# Tuning a minibinder against a Bacillales flavoprotein

The starting design is a 76-residue minibinder with three helices, modelled with its first helix lying across a flavoprotein from Bacillales.

Target sequence: MISKDYKAREISAGELVDFGYKESITGWEQGFNFAKEEGNKWDLNEVSIIPLREDEIMAILSATLVIDGKKLDNVSLFFQTFKKQEKNDWKLIRSYIETGVPKENINKIQFK

Starting design: SPSFFGIQGILQLLVYMYTMTLIIVSMAKEKNPDEEVEELVEELEELFEEIKENPNDKELIEEYEELAEEILEKAD

Predicted starting complex, target first:
């Protein structure tokens, strides 16, 4: 699940927003009210999964809304670090989030 | 900022759950190709699709978390 020591940084309109576990729970609860709106679809795509160290991985994903069958022009790019706890318990410990990324830029991602 | 409430809050939840699904599917296929575990993984994937349609259904989210823990224990 999400670690209570979770730390996240989001870039929104060129500004840094740092938040943690408590703010994330609040954000999910408030986001439920937007989910009541009609027919929201969520476009989630794996970009890469990268082993960082023995007990940590980074998942890179793009995410956006689909409204009336059309994806928004901008996506969010999530860089999430998961840490393996005891007994294969994986917890989200860290995120870096870029918002407002033009969706065509995702096609330019290259791994050498 | 108000941007990390509302839509962004739901995206963070869904991205987290999608990533957890990817991790669980990968671990289950690598460590335990048992038919029972594969069926549980399929159920988890279906449950996540339901959550995408109803992200404010806390019971679905609790069911997801319980099933994910069961799969990880069986795949160990």
């Amino acid at each position: 699940m999400i670690s209570k020591d979770y730390k996240a940084r989001e870039i929104s309109a060129g500004e840094l927003v740092d938040f943690g576990y408590k703010e994330s729970i609040t954000g999910w609860e408030q986001g439920f009210n937007f989910a009541k709106e009609e027919g929201n679809k969520w476009d989630l795509n794996e970009v890469s999964i990268i082993p960082l160290r023995e007990d940590e991985i980074m998942a890179i994903l793009s995410a956006t809304l689909v409204i009336d069958g059309k994806k928004l022009d901008n996506v969010s790019l999530f860089f999430q670090t998961f840490k393996k706890q005891e007994k294969n318990d994986w917890k989200l410990i860290r995120s870096y989030i870029e918002t407002g990324v033009p969706k065509e830029n995702i096609n330019k991602i290259q791994f050498k | 900022s108000p941007s990390f409430f509302g839509i962004q809050g739901i995206l963070q939840l869904l991205v987290y759950m999608y990533t957890m699904t990817l991790i669980i599917v990968s671990m289950a296929k690598e460590k335990n190709p048992d038919e029972e575990v594969e069926e549980l993984v399929e159920e988890l994937e279906e449950l996540f699709e339901e959550i995408k349609e109803n992200p404010n259904d806390k019971e679905l989210i609790e069911e997801y978390e319980e099933l994910a823990e069961e799969i990880l224990e069986k795949a160990d």

Early in that helix, binder Phe5, Ile7, Ile10 and Leu13 meet a helical stretch of the target that includes Trp28, Gln30, Phe32 and Phe34. Further along, binder Val15, Tyr18, Thr19 and Ile23 rest on a largely hydrophobic strand surface that includes target Ile57, Ala59, Leu61 and Phe82. Binder Tyr16 hydrogen-bonds to the backbone of target Met1, and binder Glu53 forms a salt bridge with target Lys41.

All structures and binding outcomes here are computed, and none has been checked by experiment. Each design is made from the running best, initially the starting design, and judged against it.

## 1. Asn56Gly

What happens when Asn56Gly removes a side chain from a binder loop?

Prediction: Computed binding goes up. Asn56 rests against target Phe32, whereas glycine only grazes target Phe32, Ala35 and Lys36. A polar amide may be an awkward neighbor for this aromatic patch, and removing it may let the loop settle. Binder Pro55 gains contact with target Trp42, amid other gains and losses along the first helix. This design becomes the running best.

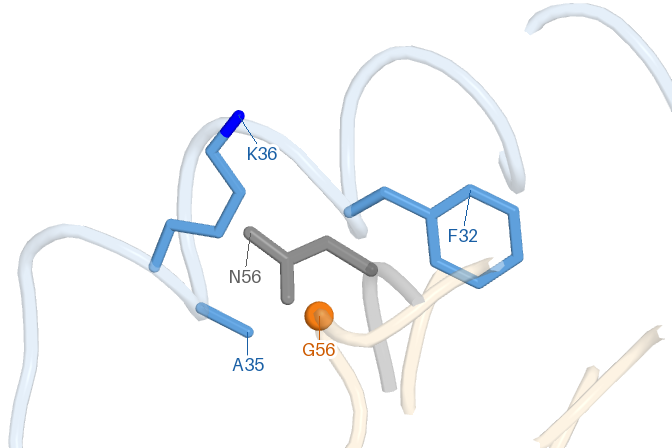
Asn56Gly beside target Phe32, Ala35 and Lys36, with the old side chain in gray, the new residue in orange and target residues in blue. Only one of the repeated predictions is pictured each time, with dashes for its possible hydrogen bonds; only those that persist from model to model count as bonds in the text.

## 2. Gly56Ala

Does adding a methyl group at the same loop position, with Gly56Ala, change binding?

Prediction: The mutation is predicted to be neutral. Alanine makes fuller contact with target Phe32 and Lys36 than glycine does, with no clear benefit. Since the two perform alike, small size probably matters more here than glycine's unusual backbone freedom. Gly56 stays.

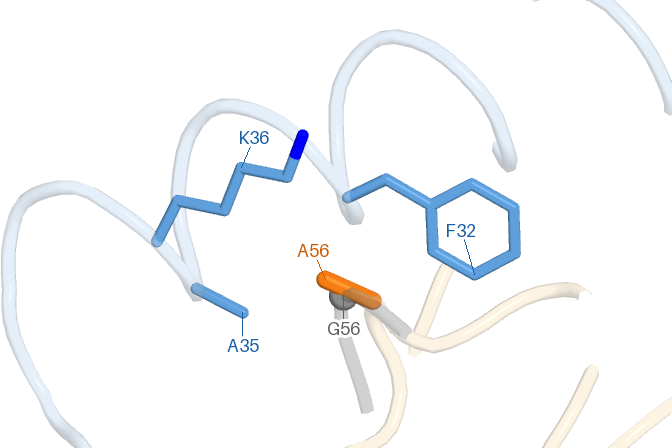
Gly56Ala with target Phe32, Ala35 and Lys36.

## 3. Thr19Ser

How does the first helix respond to Thr19Ser, which keeps a hydroxyl and drops a methyl group?

Prediction: The change is predicted to be beneficial. Threonine touches target Ala59 and Phe82 and hydrogen-bonds to target Gln80, while serine keeps only the Phe82 contact. Nearby, however, binder Val15 now reaches target Gln80, and binder Leu22 reaches target Ile49, although some other contacts lapse. The smaller residue may let the helix seat more comfortably on the strands. Ser19 is carried forward.

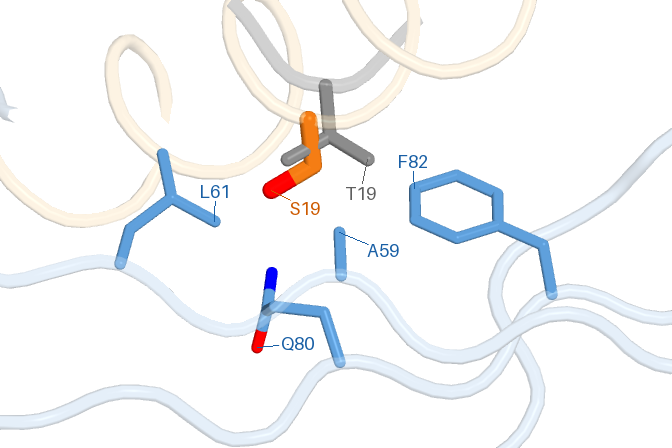
Thr19Ser among target Ala59, Leu61, Gln80 and Phe82.

## 4. Phe5Met

Near the start of the first helix, what does Phe5Met do by trading a ring for a flexible chain?

Prediction: Computed binding holds steady. Phenylalanine lies against target Gln30, while methionine just brushes target Gly27 and Gln30. That looser contact carries no evident cost, suggesting that the ring contributes little. The running best keeps Phe5.

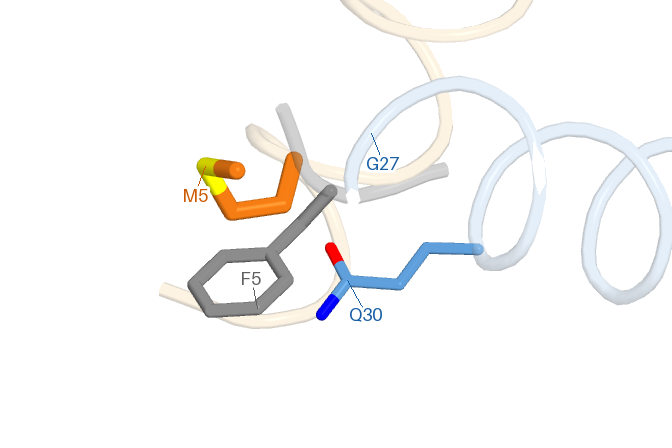
Phe5Met next to target Gly27 and Gln30.

## 5. Asp76Gln

Does it matter if Asp76Gln removes the side-chain charge from the binder's C-terminal residue?

Prediction: The computed effect is neutral. Aspartate and glutamine both sit against Asn88 in a target loop. An uncharged amide such as asparagine can accompany either polar group, which may explain the indifference. Asp76 remains.

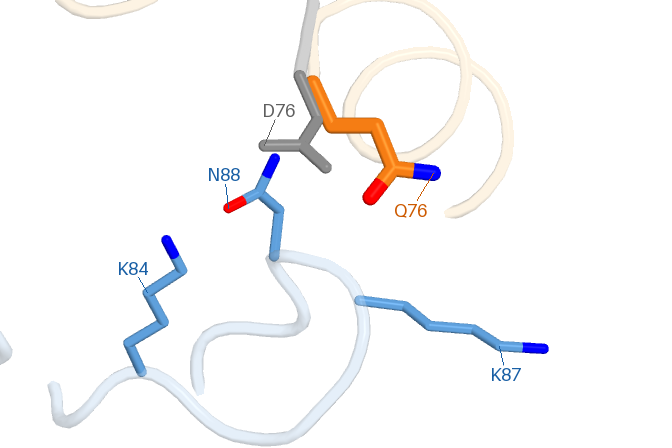
Asp76Gln near target Lys84, Lys87 and Asn88.

## 6. Ile10Met

What follows when Ile10Met puts a longer, unbranched side chain on the first helix?

Prediction: Modelled binding is about the same. Isoleucine contacts target Gly31, Ala35 and Trp42, and methionine exchanges the Ala35 contact for one with target Phe32. Both offer a nonpolar surface to cover target Gly31, which has no side chain of its own. Ile10 is retained.

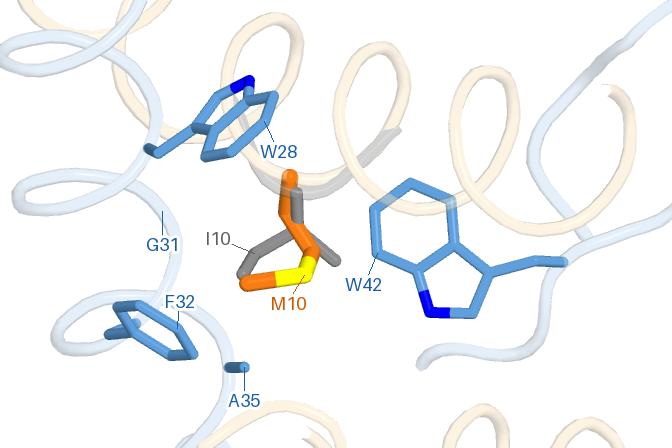
Ile10Met with target Trp28, Gly31, Phe32, Ala35 and Trp42.

## 7. Pro2Asp and Phe5Gly

How does the binder fare with both Pro2Asp in its N-terminal loop and Phe5Gly in its first helix?

Prediction: Together they are predicted to be neutral. Neither residue at position 2 holds a lasting contact, and Gly5 only skims target Gly27 and Gln30, where phenylalanine leans on Gln30. Binder Tyr18 gains a hydrogen bond to the backbone of target Glu46, while binder Gln12 loses one to target Glu10. The Phe5 ring again looks dispensable, but neither mutation is kept.

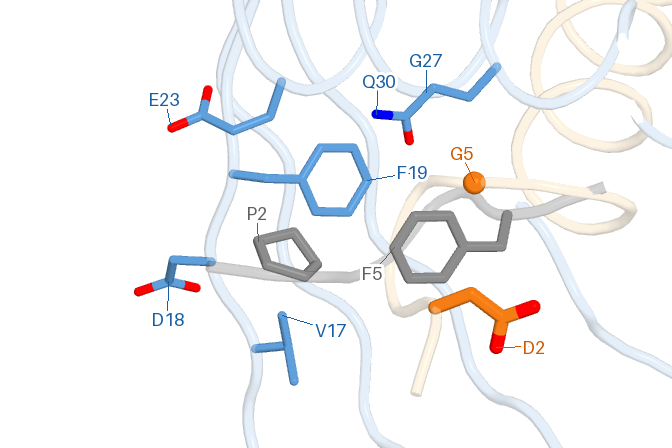
Phe5Gly and Pro2Asp with target Val17, Asp18, Phe19, Glu23, Gly27 and Gln30.

## 8. Leu11Ile and Val15Ile

What comes of reshaping the first helix's hydrophobic face with Leu11Ile and Val15Ile?

Prediction: Computed binding hardly moves. Binder position 11 keeps its contact with target Trp42 but loses target Ala63. The larger Ile15 adds target Leu61 to valine's partners, target Phe78 and Gln80. Gains and losses may cancel, or both swaps may simply be tolerated. The running best is unchanged.

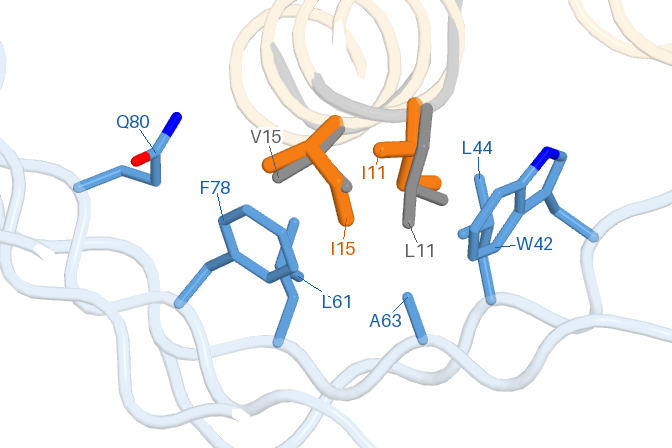
Leu11Ile and Val15Ile with target Trp42, Leu44, Leu61, Ala63, Phe78 and Gln80.

## 9. Ser19Leu and Ile23Met

What if Ser19Leu and Ile23Met place two new nonpolar side chains a turn apart on the first helix?

Prediction: Computed binding goes down sharply. In the running best, Ser19 touches target Phe82, and Ile23 touches target Ile57 and Phe82. The mutant cannot be placed reliably on the target, so there are no new contacts to interpret. Crowding by leucine is plausible, given that serine outperforms threonine, but methionine could also contribute. Both are discarded.

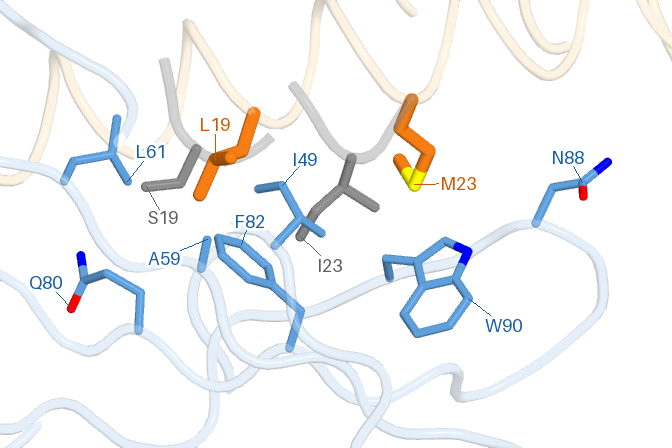
Ser19Leu and Ile23Met with target residues including Ile49, Ala59, Leu61, Gln80 and Phe82.

## 10. Ser19Trp

How does an aromatic ring at that position, introduced alone as Ser19Trp, affect binding?

Prediction: It is predicted to be strongly deleterious. Beyond serine's contact with target Phe82, tryptophan reaches target Glu46, Ile49, Ala59, Ile60 and Leu61. Yet binder Val15, Tyr16 and Tyr18 lose their respective contacts with target Gln80, Trp28 and Leu44. The bulky ring probably disturbs the seating of the helix, so a residue can touch more of the target while the whole design fits less well. Ser19 stays.

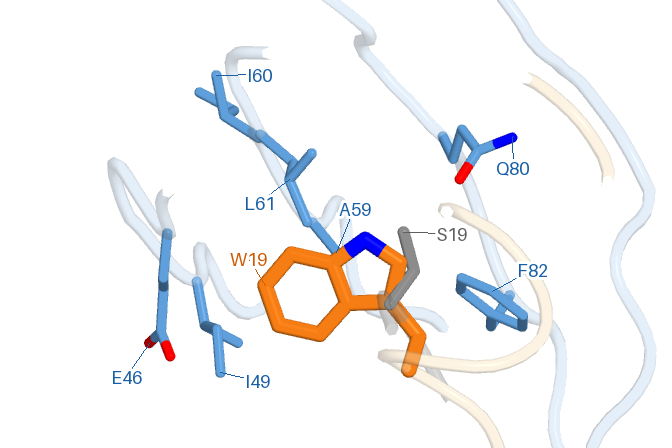
Ser19Trp among target Glu46, Ile49, Ala59, Ile60, Leu61, Gln80 and Phe82.

## 11. Ser1Asn

What is the effect of Ser1Asn, a polar swap at the binder's N-terminus?

Prediction: No real change in binding is expected. Neither serine nor asparagine engages the target consistently, so the new amide appears to have no partner. The running best retains Ser1.

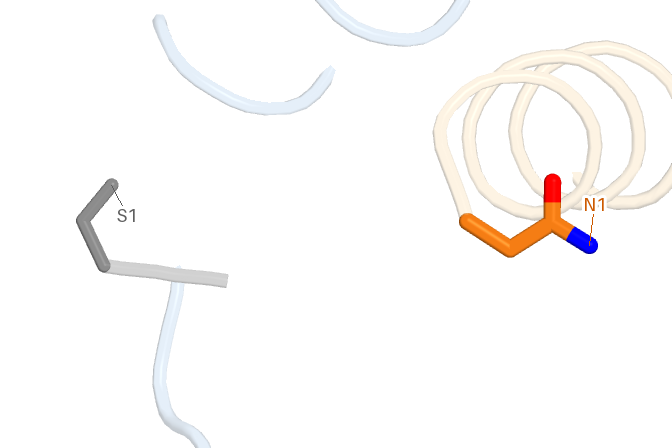
Ser1Asn, with the old binder laid onto the new pose and no target residue close enough to draw.

## 12. Ser19Gln and Ile23Thr

How do the polar replacements Ser19Gln and Ile23Thr perform together on the first helix?

Prediction: There is a large drop in computed binding. Ser19 and Ile23 both meet target Phe82, and Ile23 also meets target Ile57, but the mutant yields no trustworthy bound arrangement for comparison. Glutamine may be too long for position 19, and threonine may cover the hydrophobic patch poorly. The two effects cannot be separated, and neither mutation is adopted.

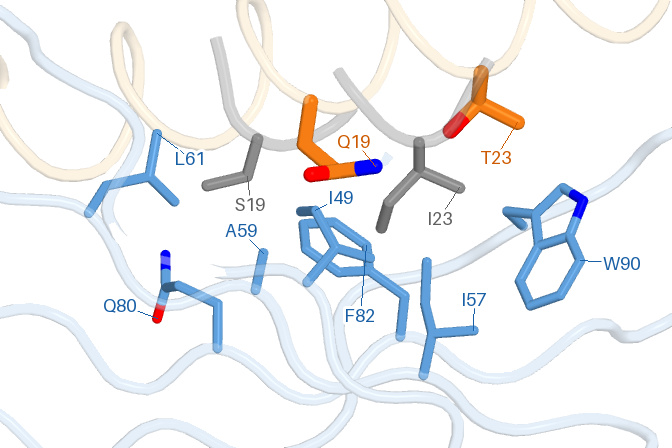
Ser19Gln and Ile23Thr with target residues including Ile57, Ala59, Gln80 and Phe82.

## 13. Ile7Gln and Leu13Met

Earlier in the same helix, what do Ile7Gln and Leu13Met bring?

Prediction: The pair is predicted to be beneficial. Binder position 7 keeps target Phe34 and lets go of target Leu65, while position 13 keeps target Trp28 and lets go of target Phe32. Among other shifts, binder Tyr18 gains a hydrogen bond to the backbone of target Glu46, and binder Ile23 reaches target Ala59. The more flexible side chains may let the helix adjust, but the contacts do not clearly explain the gain or assign it to either mutation. Both enter the running best.

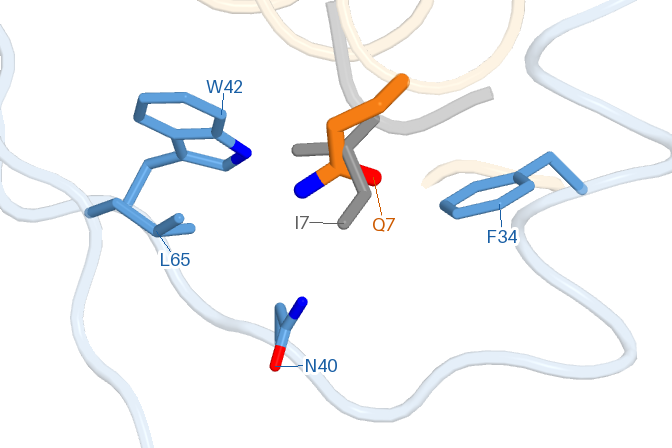
Ile7Gln near target Phe34, Asn40, Trp42 and Leu65.

## 14. Ile23Val and Leu72Val

What results from shortening side chains with Ile23Val in the first helix and Leu72Val in the third?

Prediction: Computed binding stays level. Val23 retains isoleucine's contacts with target Ile57 and Phe82 but no longer reaches target Ala59. Val72 touches target Trp90, as leucine does, and adds target Asn88. Binder Ser19 also gains a hydrogen bond to target Gln80, while binder Met27 loses target Trp90. The smaller nonpolar pair seems adequate, but this design is not carried forward.

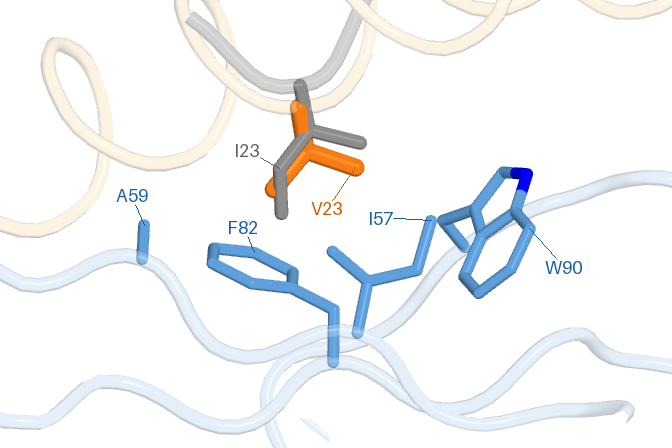
Ile23Val with target Ile57, Ala59, Phe82 and Trp90.

## 15. Ile23Val and Ala75Leu

What if Ile23Val is paired with Ala75Leu, at the end of the third helix?

Prediction: With this pairing, computed binding goes up. Val23 again holds target Ile57 and Phe82 and gives up target Ala59. Leu75 lightly brushes target Asn88, where alanine has no stable contact. In addition, binder Ser26 meets target Ile49, and binder Lys58 forms a salt bridge with target Glu29. Comparison with design 14 hints that Leu75 helps, perhaps indirectly, but that design also changes position 72, so the credit stays with the pair. This becomes the running best.

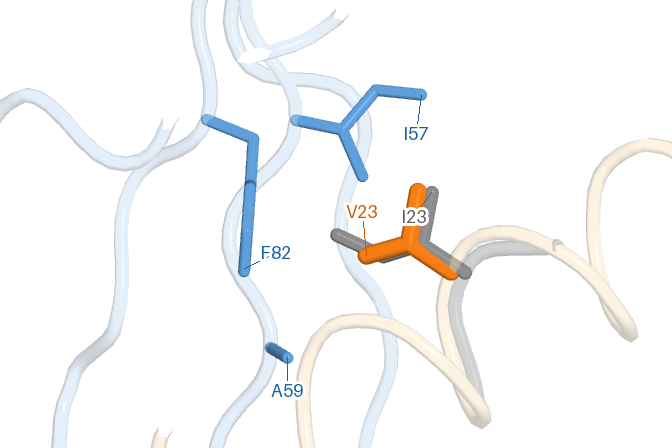
Ile23Val beside target Ile57, Ala59 and Phe82.

## 16. Pro2Val

Does relaxing the backbone of the binder's N-terminal loop with Pro2Val alter binding?

Prediction: The swap is predicted to be neutral. Proline and valine both lack a persistent target contact, so rigidity here seems to matter little to the interface. Pro2 is kept.

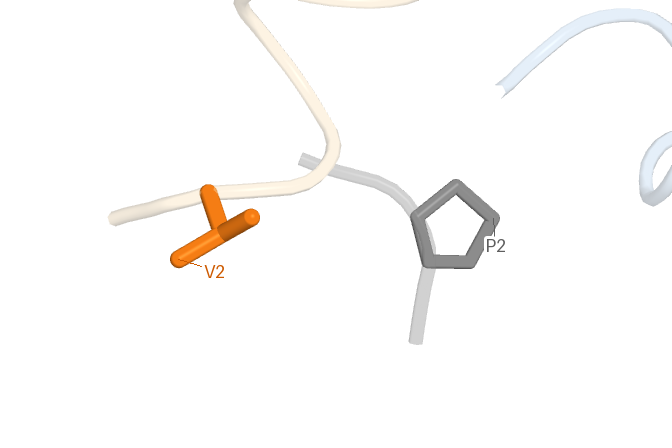
Pro2Val, with the old binder laid onto the new pose and no target residue near enough to show.

## 17. Ile10Leu

What does moving a side-chain branch point in the first helix do, as in Ile10Leu?

Prediction: Modelled binding is essentially unchanged. Leucine preserves isoleucine's contacts with target Gly31 and Ala35 but loses target Phe34. As with methionine earlier, the site appears to accept different nonpolar shapes of similar size. Ile10 stays.

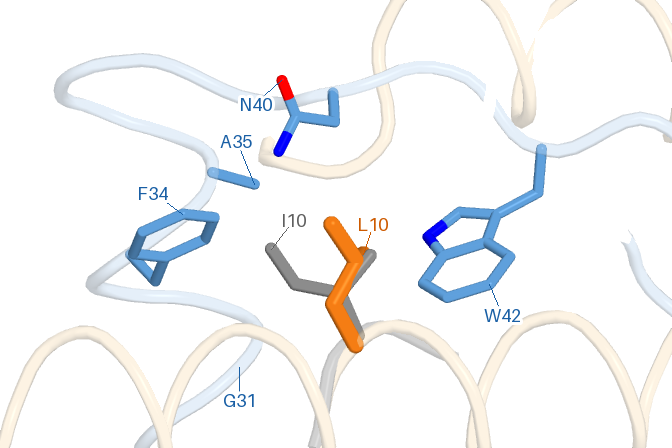
Ile10Leu with target Gly31, Phe34, Ala35, Asn40 and Trp42.

## What the target favors

The best design overall is design 15, which carries Ile7Gln, Leu13Met, Thr19Ser, Ile23Val, Asn56Gly and Ala75Leu. Its predicted binding is far better than that of the starting design, and its interface is modelled with confidence.

Final design: SPSFFGQQGILQMLVYMYSMTLVIVSMAKEKNPDEEVEELVEELEELFEEIKENPGDKELIEEYEELAEEILEKLD

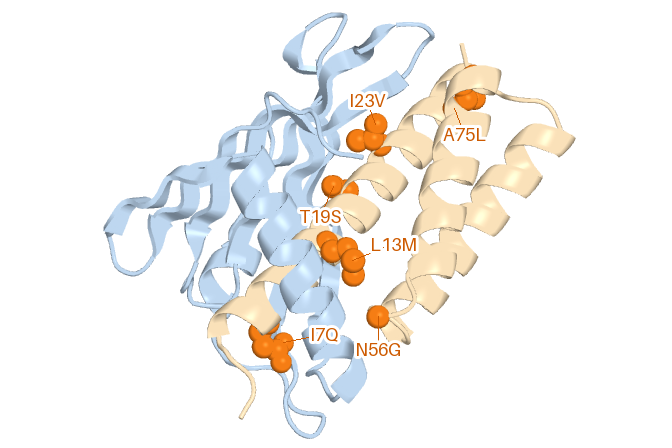
The whole final complex, with the target in pale blue, the binder in pale orange and side chains that differ from the start as orange spheres.

The predictions favor a mostly hydrophobic first helix as the heart of the interface. Binder Leu11, Leu14, Val15, Met20, Leu22 and Val23 cover the target's strands, including Trp42, Ile49, Phe78 and Phe82. Binder Tyr16 and Tyr18 combine ring contacts with hydrogen bonds to the backbones of target Met1 and Glu46. From the other helices, binder Glu53 and Lys58 form salt bridges with target Lys41 and Glu29. These tyrosines and charges are never mutated, so their value is inferred from contacts alone.

The clearest computed preference is for a small residue at binder position 19, where serine outperforms threonine and, in the final design, hydrogen-bonds to target Gln80. Small is also favored at binder position 56, where glycine and alanine do about equally well. Binder position 10 accepts isoleucine, leucine or methionine. Gln7 with Met13, and Val23 with Leu75, are favored as pairs, while the changes tried at binder positions 1, 2, 5 and 76 make little difference.

Above all, the predictions argue against bulk at binder position 19: tryptophan is strongly deleterious alone, as are leucine and glutamine when paired with changes at position 23. They favor keeping serine there, with valine or isoleucine a turn later against target Ile57 and Phe82.